# Single mutations in a nanobody against a Brevibacillus transcriptional regulator

The target is a helix-turn-helix transcriptional regulator from Brevibacillus.

Target sequence: MTVKAKEYPTWELGGIIKKAEVIMYILSVIKADLPVTGMELVRHAKELNWSVSVTHVYKLLKSLEKHDPKKERFPILSSKWLDDGCRERLYYLLPLTGENFANHAISTMLERIDRVHQLIRSIERELSIDSSISPTPIPDSQELLSVRDLYRVCLLSHAQNGISIRDQIKIGAFGLHINKDHYRLQAEWLATNNYFASSTDSITSEGEGYLLDLKSQLIAQLPYAKLRIKDLKEYPTIYQRKRMVKSHP

Starting nanobody (VHH), numbered sequentially along the chain: EVQLLESGGGEVQPGGSLRLSCAASGFTFSDYFMSWYRQAPGKQREWVSFIDKAGQTNYAESVKGRFTISRDNAKNTLYLQMSSLRAEDTAVYYCAKLDFVTEGGIWRLRADVWGQGTLVTVKP

Here is the predicted structure of the unmutated complex.
């Protein structure tokens, strides 16, 4: 049997907030201190507990600067070289498109944050959270509430109840719409690892153990996910306080 | 439902002028960027100009100084004043509503809704 090589990104927080959206939000919040380097954006993201690739940040900035000859995509920002011996590229929002982009970014992020709160509440409700589990530090690279892990918990839990993959897709996962192709890839992965029997859409004994472990991991992630969303929501206020302290030593 | 209806096209001599209008309905006109595009026979559609919510404008290099985009938010109407017309300006002109859309996790400003177009012909 030919194994499909397609992989889906391990989107965090149910895929509701993409890393690119965090960077675009940061740009909008710090607009009064523009221009900045891409490395400054990476630093801001890290302070918000978002792990972003330097390469992807500069790729995003380049994409937002790019003119499309057909003008289907309008540039949001531009750049200039800082000629102080370091030759750093500094990015700034354009007066027209950049101003409207900044307003859009802030309102969109607030909507995204509300949806993540809804996801967290769904996970708490469906996993019957016992808050006696001591939160332990998780590795800096630990993904929080990844779509992959949410799909696997959902799939195996429904399989325990005899629900077919087809019907599971219609139900959704913790209030999220299920991407059919991604969900079936998780079913294939679980079957390959003997956690799931695809012929009967049923969980195996090994799958029962895996499910419990994965539920435990998701529960351990919830406080960190809540903190990350809280920090993201409060970021404009925290940022403005830091700016005022700098101006009035 | 969002609708855009262009008018004002026609035939004109080189060096002449035309004013295009676009009547908008089905959305809060003043909340959106508006734009003009054009498509010459046998060519791909190209951007001409846009105007933001505050009335600030931008133009393709080929029309800068000759075309003026404007809007009347009270009348829900977009305009394109064209002057010093040339044969290469011959095209179907389209009104477009612009909006932010999420594409692969990126917020982009793109044409959302199009009108059916109005023909401008500049005689040789």
């Amino acid at each position: 049997m030919t194994v499909k090589a397609k992989e889906y990104p391990t989107w965090e927080l149910g895929g509701i907030i993409k890393k690119a959206e965090v960077i675009m939000y940061i740009l909008s919040v710090i607009k009064a201190d523009l221009p900045v380097t891409g490395m400054e954006l990476v630093r801001h993201a890290k302070e918000l507990n978002w792990s972003v690739s330097v390469t992807h940040v500069y790729k995003l900035l380049k994409s937002l600067e790019k003119h499309d000859p057909k003008k289907e995509r309008f540039p949001i920002l531009s750049s200039k070289w800082l000629d102080d011996g370091c030759r750093e590229r500094l990015y700034y929002l354009l007066p027209l498109t950049g101003e409207n982009f900044a307003n859009h970014a802030i309102s969109t992020m607030l909507e995204r944050i509300d949806r993540v709160h809804q996801l967290i509440r769904s996970i708490e409700r469906e996993l019957s959270i016992d808050s006696s589990i001591s939160p332990t530090p998780i590795p800096d690279s630990q993904e929080l509430l990844s779509v992959r892990d949410l799909y696997r918990v959902c799939l195996l839990s429904h399989a325990q109840n005899g629900i077919s993959i087809r019907d599971q897709i219609k139900i959704g996962a913790f209030g999220l719409h299920i991407n059919k192709d991604h969900y079936r890839l998780q079913a294939e992965w679980l079957a390959t690892n003997n956690y799931f029997a695809s012929s009967t859409d049923s969980i195996t004994s090994e799958g029962e153990g895996y499910l419990l472990d994965l539920k435990s991991q998701l529960i351990a992630q919830l406080p960190y996910a809540k903190l990350r969303i809280k920090d993201l929501k409060e970021y404009p206020t925290i940022y403005q306080r830091k700016r005022m302290v700098k101006s009035h030593p | 439902e969002v609708q855009l209806l262009e008018s004002g096209g026609g035939e004109v001599q080189p060096g002449g002028s035309l004013r295009l209008s676009c009547a908008a309905s089905g959305f809060t006109f003043s909340d959106y960027f508006m734009s003009w595009y054009r498509q010459a026979p046998g060519k791909q559609r190209e951007w001409v100009s846009f105007i933001d919510k505050a009335g600030q404008t931008n133009y393709a290099e080929s029309v800068k100084g000759r075309f003026t985009i404007s809007r009347d938010n009270a009348k829900n109407t977009l305009y394109l004043q064209m002057s010093s017309l040339r044969a290469e300006d011959t095209a179907v002109y389209y009104c477009a509503k612009l909006d932010f859309v999420t594409e692969g996790g990126i917020w982009r400003l793109r044409a959302d809704v199009w009108g059916q177009g109005t023909l401008v012909t500049v005689k040789p």

All structures and changes in binding described here are computational predictions, and none has been checked by experiment.

## Step 1: methionine in place of Phe100

Set against the starting design, the variant with methionine in place of Phe100 is inferior in predicted binding. This CDR3 phenylalanine rests against the target's Asn100, Phe101 and His104, whereas the methionine variant yields no reliable bound structure. A flexible chain probably fills this partly aromatic site less well than a flat ring. The starting design remains the current lead.

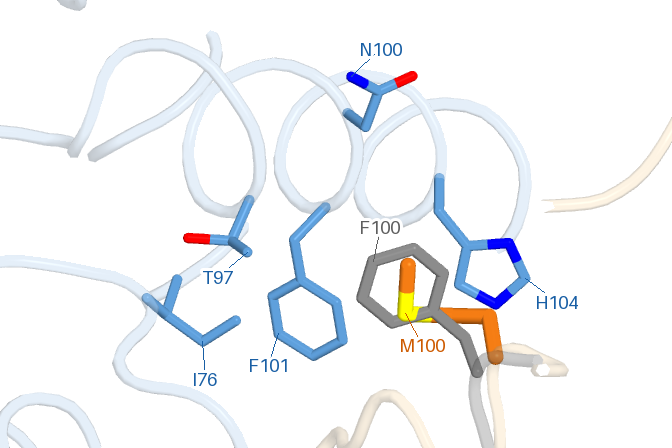
Methionine (orange) in place of binder Phe100 (gray), with target residues in blue, including Asn100, Phe101 and His104. In every panel, a dashed line is a polar contact in that particular model; only those that persist from model to model count as bonds in the text.

## Step 2: valine in place of Gln56

Applied to the current lead, valine in place of Gln56 is predicted to be roughly neutral for binding. Both side chains reach from CDR2 to the target's Leu96, so a more hydrophobic contact appears to add little. Binder Arg110 also settles against target Arg73 and hydrogen-bonds to the backbone of target Lys71, without clear benefit. Gln56 stays.

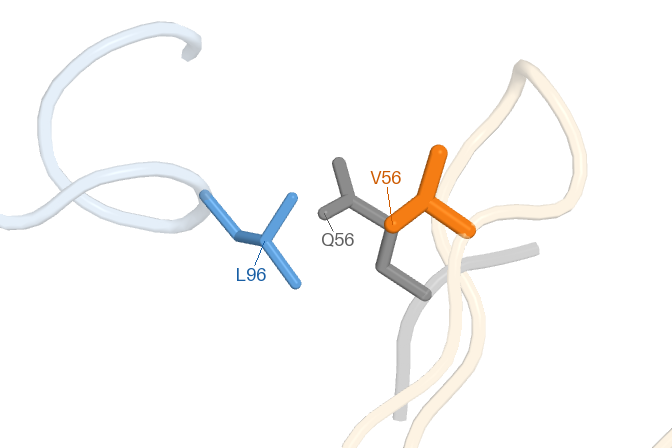
Valine in place of binder Gln56, beside target Leu96.

## Step 3: histidine in place of Leu109

With histidine in place of Leu109, the nanobody is expected to bind worse. The CDR3 leucine lies against the target's Phe74, and the histidine variant cannot be placed on the target with confidence. A polar ring is plausibly a poor substitute at this hydrophobic contact. Leu109 is retained.

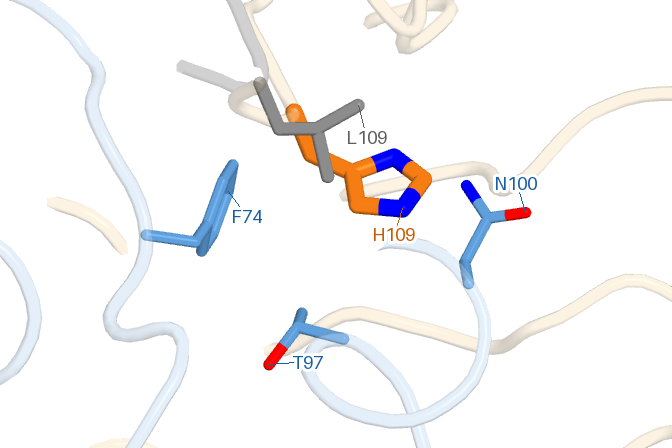
Histidine in place of binder Leu109, with target Phe74, Thr97 and Asn100.

## Step 4: isoleucine in place of Leu98

Compared with the current lead, the variant with isoleucine in place of Leu98 shows superior computed binding. Either residue contacts target Phe74 from the base of CDR3, but the loop gains contacts elsewhere. Binder Ile106 meets target Met24, binder Arg110 lies against target Arg73, and binder Ala111 forms a backbone hydrogen bond with target Glu72. Branching nearer the backbone may help seat the loop. This variant becomes the current lead.

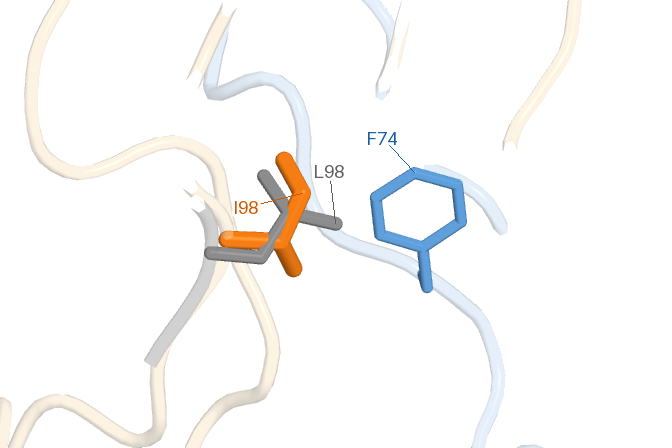
Isoleucine in place of binder Leu98, beside target Phe74.

## Step 5: arginine in place of Gln56

Arginine in place of Gln56 is predicted to be beneficial for binding. It preserves the contact with target Leu96 and adds a salt bridge to target Glu99, which neutral glutamine cannot form. The charge pair likely accounts for the gain, which comes despite loss of the bond between binder Ala111 and target Glu72. Arg56 joins Ile98 in the current lead.

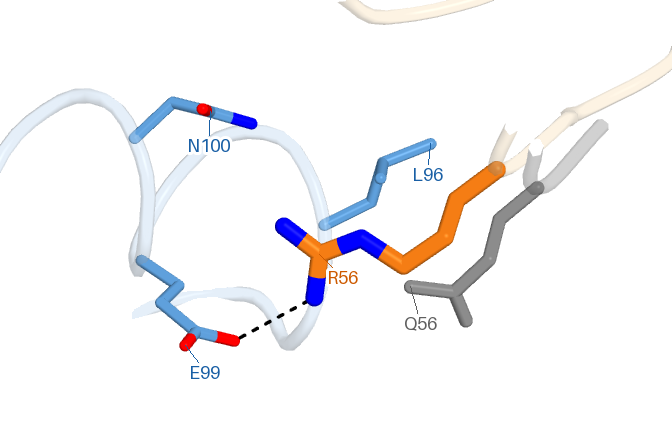
Arginine in place of binder Gln56, with target Leu96, Glu99 and Asn100.

## Step 6: tryptophan in place of Phe100

The variant with tryptophan in place of Phe100 is modelled to bind worse. Tryptophan keeps the contacts with the target's Asn100, Phe101 and His104 and also reaches its Ile76, so the contacts alone do not explain the decline. Together with the methionine result, this suggests a site matched to phenylalanine's size and shape. Phe100 is kept.

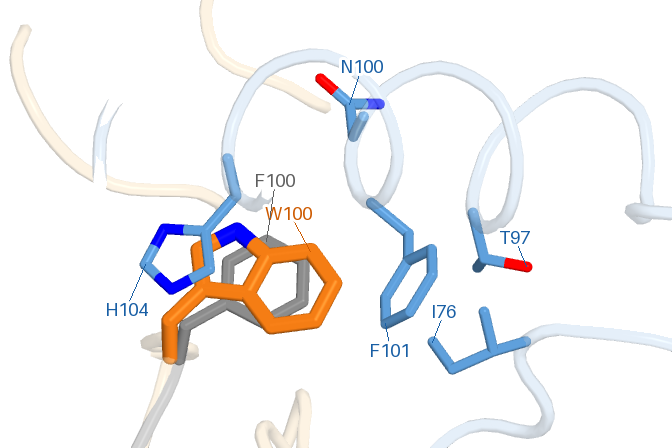
Tryptophan in place of binder Phe100, with target Ile76, Asn100, Phe101 and His104.

## Step 7: phenylalanine in place of Asp52

Against the current lead, predicted binding with phenylalanine in place of Asp52 is far inferior. This CDR2 aspartate touches target Leu96 and hydrogen-bonds to target Asn100, while the variant gives no dependable complex. Phenylalanine cannot make that bond, and its bulk may crowd the site. The mutation is dropped.

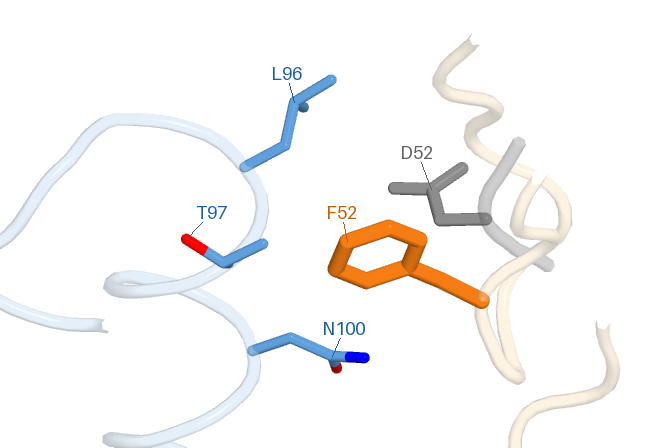
Phenylalanine in place of binder Asp52, with target Leu96, Thr97 and Asn100.

## Step 8: valine in place of Arg108

In this binder, valine in place of Arg108 is predicted to be about neutral for binding. The CDR3 arginine hydrogen-bonds to the side chain and backbone of target Ser63, but also lies against the like-charged target Arg73. Valine retains only the packing with Arg73. Lost hydrogen bonds and relieved repulsion may offset each other. The current lead keeps Arg108.

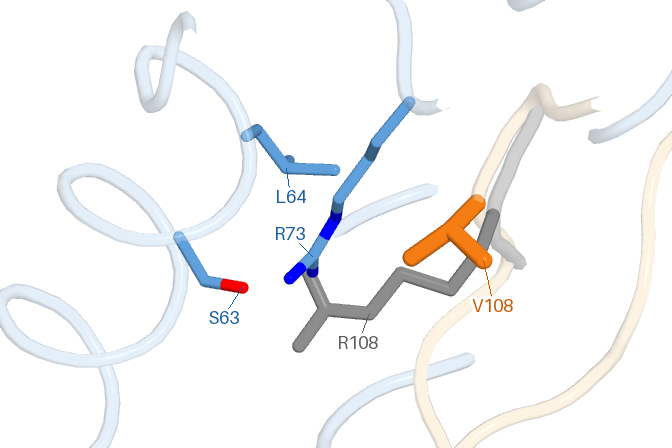
Valine in place of binder Arg108, with target Ser63, Leu64 and Arg73.

## Step 9: tryptophan in place of Asp52

With tryptophan in place of Asp52, the nanobody is expected to bind far worse. No convincing binding mode emerges to replace the one in which aspartate meets target Leu96 and Asn100. As with phenylalanine, a large ring seems unable to stand in for a short hydrogen-bond acceptor. Asp52 stays.

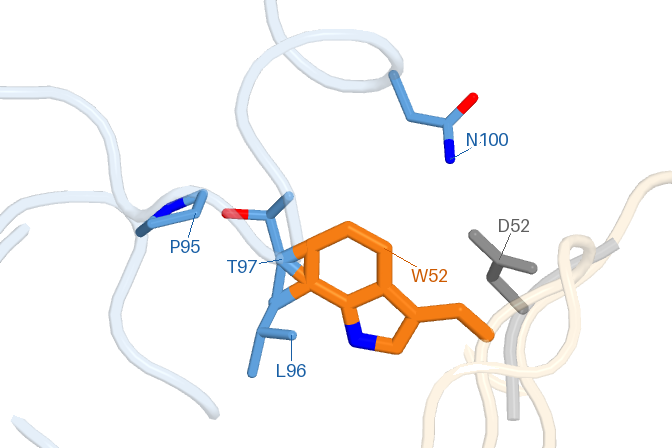
Tryptophan in place of binder Asp52, with target Pro95, Leu96, Thr97 and Asn100.

## Step 10: arginine in place of Gly105

Set against the current lead, the variant with arginine in place of Gly105 is inferior in modelled binding. Either residue at this CDR3 position only grazes the target's Lys18, Ala20, Glu21 and Met24, so the contacts offer no explanation. The loop may need glycine's backbone freedom, and Gly105 is retained.

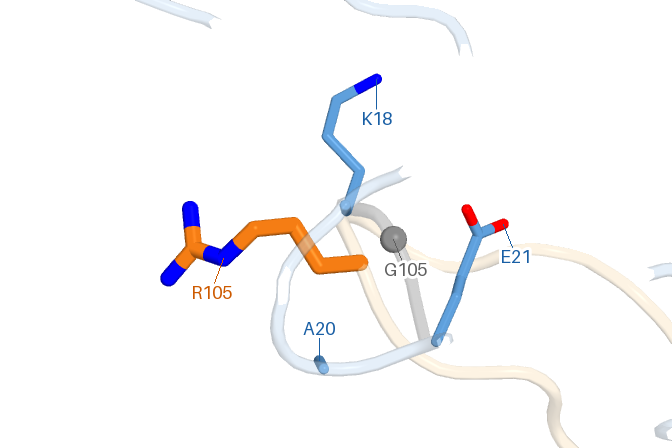
Arginine in place of binder Gly105, near target Lys18, Ala20 and Glu21.

## Step 11: tryptophan in place of Glu103

Tryptophan in place of Glu103 is predicted to be strongly detrimental to binding. The CDR3 glutamate forms a salt bridge with target Arg73, whereas tryptophan finds no lasting partner. Binder Arg108 also loses its bond to the backbone of target Ser63, while binder Ala111 regains its bond to target Glu72. Since the Ser63 bond appears dispensable in step 8, the missing salt bridge is the likelier cause. Glu103 is kept.

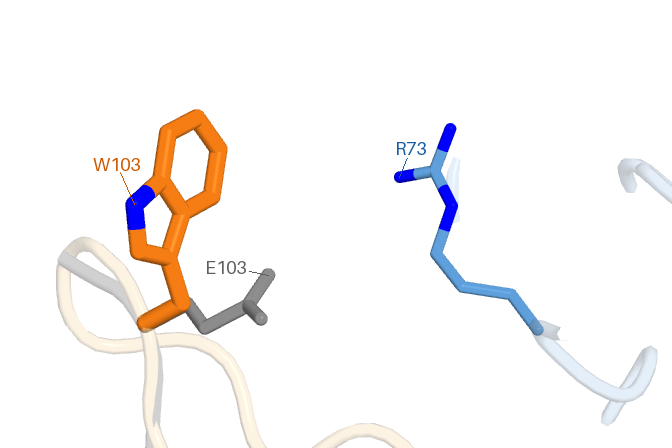
Tryptophan in place of binder Glu103, beside target Arg73.

## Step 12: phenylalanine in place of Ile98

The variant with phenylalanine in place of Ile98 is computed to bind worse. Contact with target Phe74 persists and the backbone bond between binder Ala111 and target Glu72 returns, so no lost contact explains the result. Isoleucine outranks both leucine and phenylalanine here, which suggests that its compact, beta-branched shape matters. Ile98 stays.

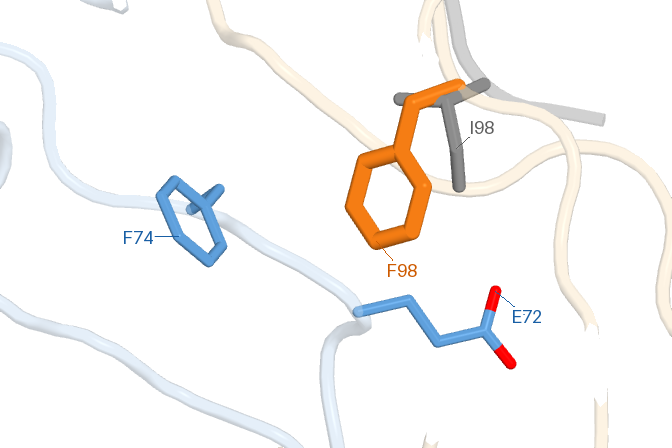
Phenylalanine in place of binder Ile98, with target Glu72 and Phe74.

## Step 13: arginine in place of Trp107

Relative to the current lead, predicted binding with arginine in place of Trp107 is far inferior. The CDR3 tryptophan hydrogen-bonds to target Glu21 and nestles among that residue and the target's Met24, Phe101, His104, Ala105 and Thr108. The arginine variant has no trustworthy bound arrangement. Although arginine could in principle pair with Glu21, it probably cannot fill this largely hydrophobic pocket between helices as an indole does. Trp107 is retained.

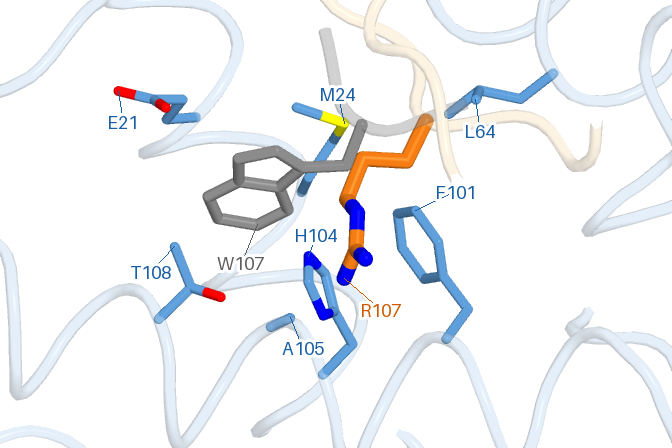
Arginine in place of binder Trp107, overlaid on the earlier design's pose, with target Glu21, Met24, Phe101 and His104.

## Step 14: valine in place of Arg56

Applied to the current lead, valine in place of Arg56 is predicted to be highly detrimental to binding. Valine still touches target Leu96, but the salt bridge to target Glu99 disappears. The same residue is about neutral in step 2, where it replaces a glutamine with no such bridge, so the charge pair appears to be what counts. Arg56 is kept.

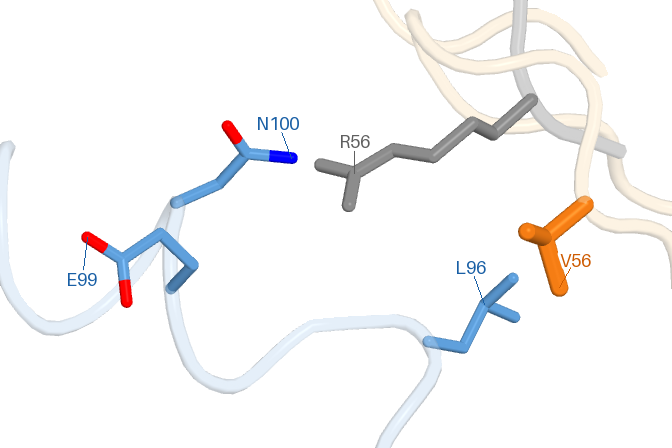
Valine in place of binder Arg56, with target Leu96, Glu99 and Asn100.

## Step 15: histidine in place of Phe33

With histidine in place of Phe33, the nanobody is expected to bind better. Both rings extend from CDR1 to target Asn100, and no new contact accounts for the gain. A smaller, more polar ring may be a better neighbour for the asparagine's amide. His33 is carried into the current lead alongside Arg56 and Ile98.

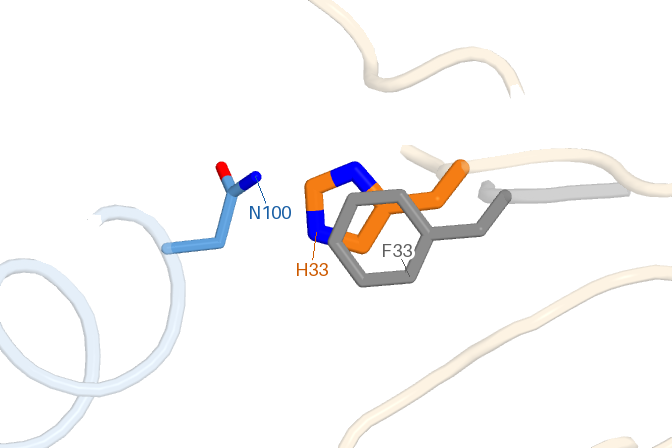
Histidine in place of binder Phe33, beside target Asn100.

## Step 16: tyrosine in place of Asp52

Compared with the current lead, the variant with tyrosine in place of Asp52 is far inferior in computed binding. In this background the aspartate both hydrogen-bonds to and rests against target Asn100, while the variant's position on the target is uncertain. A hydroxyl apparently does not make a bulky ring acceptable here. Asp52 stays.

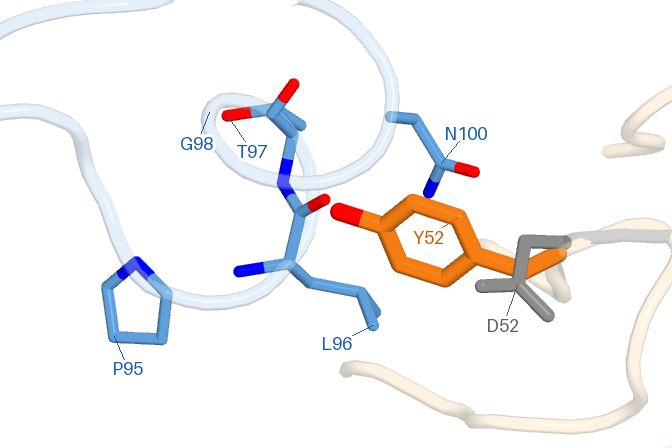
Tyrosine in place of binder Asp52, overlaid on the earlier design's pose, with target Leu96, Thr97 and Asn100.

## Step 17: tryptophan in place of Arg110

Tryptophan in place of Arg110 is predicted to be detrimental to binding. Both residues at this CDR3 position hydrogen-bond to the backbone of target Lys71 and lie against target Arg73, and tryptophan adds packing with Lys71. The contacts leave the decline unexplained, though a large hydrophobic ring may suit this charged target loop poorly. Arg110 is retained.

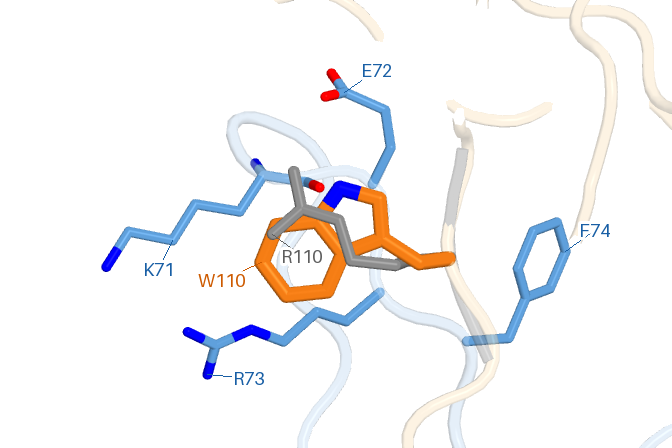
Tryptophan in place of binder Arg110, with target Lys71, Glu72, Arg73 and Phe74.

## The design with His33, Arg56 and Ile98

The best design overall carries histidine in place of Phe33, arginine in place of Gln56 and isoleucine in place of Leu98. Its predicted binding is far better than that of the starting nanobody, and its interface is modelled with moderate confidence.

Final sequence: EVQLLESGGGEVQPGGSLRLSCAASGFTFSDYHMSWYRQAPGKQREWVSFIDKAGRTNYAESVKGRFTISRDNAKNTLYLQMSSLRAEDTAVYYCAKIDFVTEGGIWRLRADVWGQGTLVTVKP

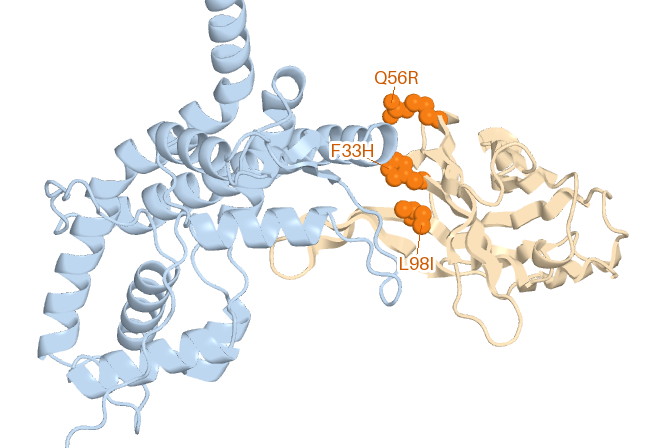
The final complex, with the target in pale blue, the binder in pale orange, and binder His33, Arg56 and Ile98 as orange spheres.

## What the predictions favor

The predictions favor a closely fitted hydrophobic centre supplied by CDR3. Binder Trp107 fills the pocket around target Met24 and Phe101, and binder Phe100 sits beside it against target Phe101 and His104. Target Phe74 is covered by the binder's aliphatic Ile98 and Leu109, together with its untested Trp47 and Phe50.

Around this centre, the predictions favor complementary polar groups: a positive charge at binder position 56 for target Glu99, a negative charge at 103 for target Arg73, and aspartate at 52 and histidine at 33 for target Asn100. Binder position 108 accepts either arginine or valine.

The binder mutations most worth avoiding are aromatic rings at 52, arginine at 107 and those that remove either salt bridge. Smaller predicted penalties follow methionine at 100, histidine at 109, and the bulkier residues tried at 98, 100, 105 and 110. Matching shape and charge appears to matter more to this target than adding contacts.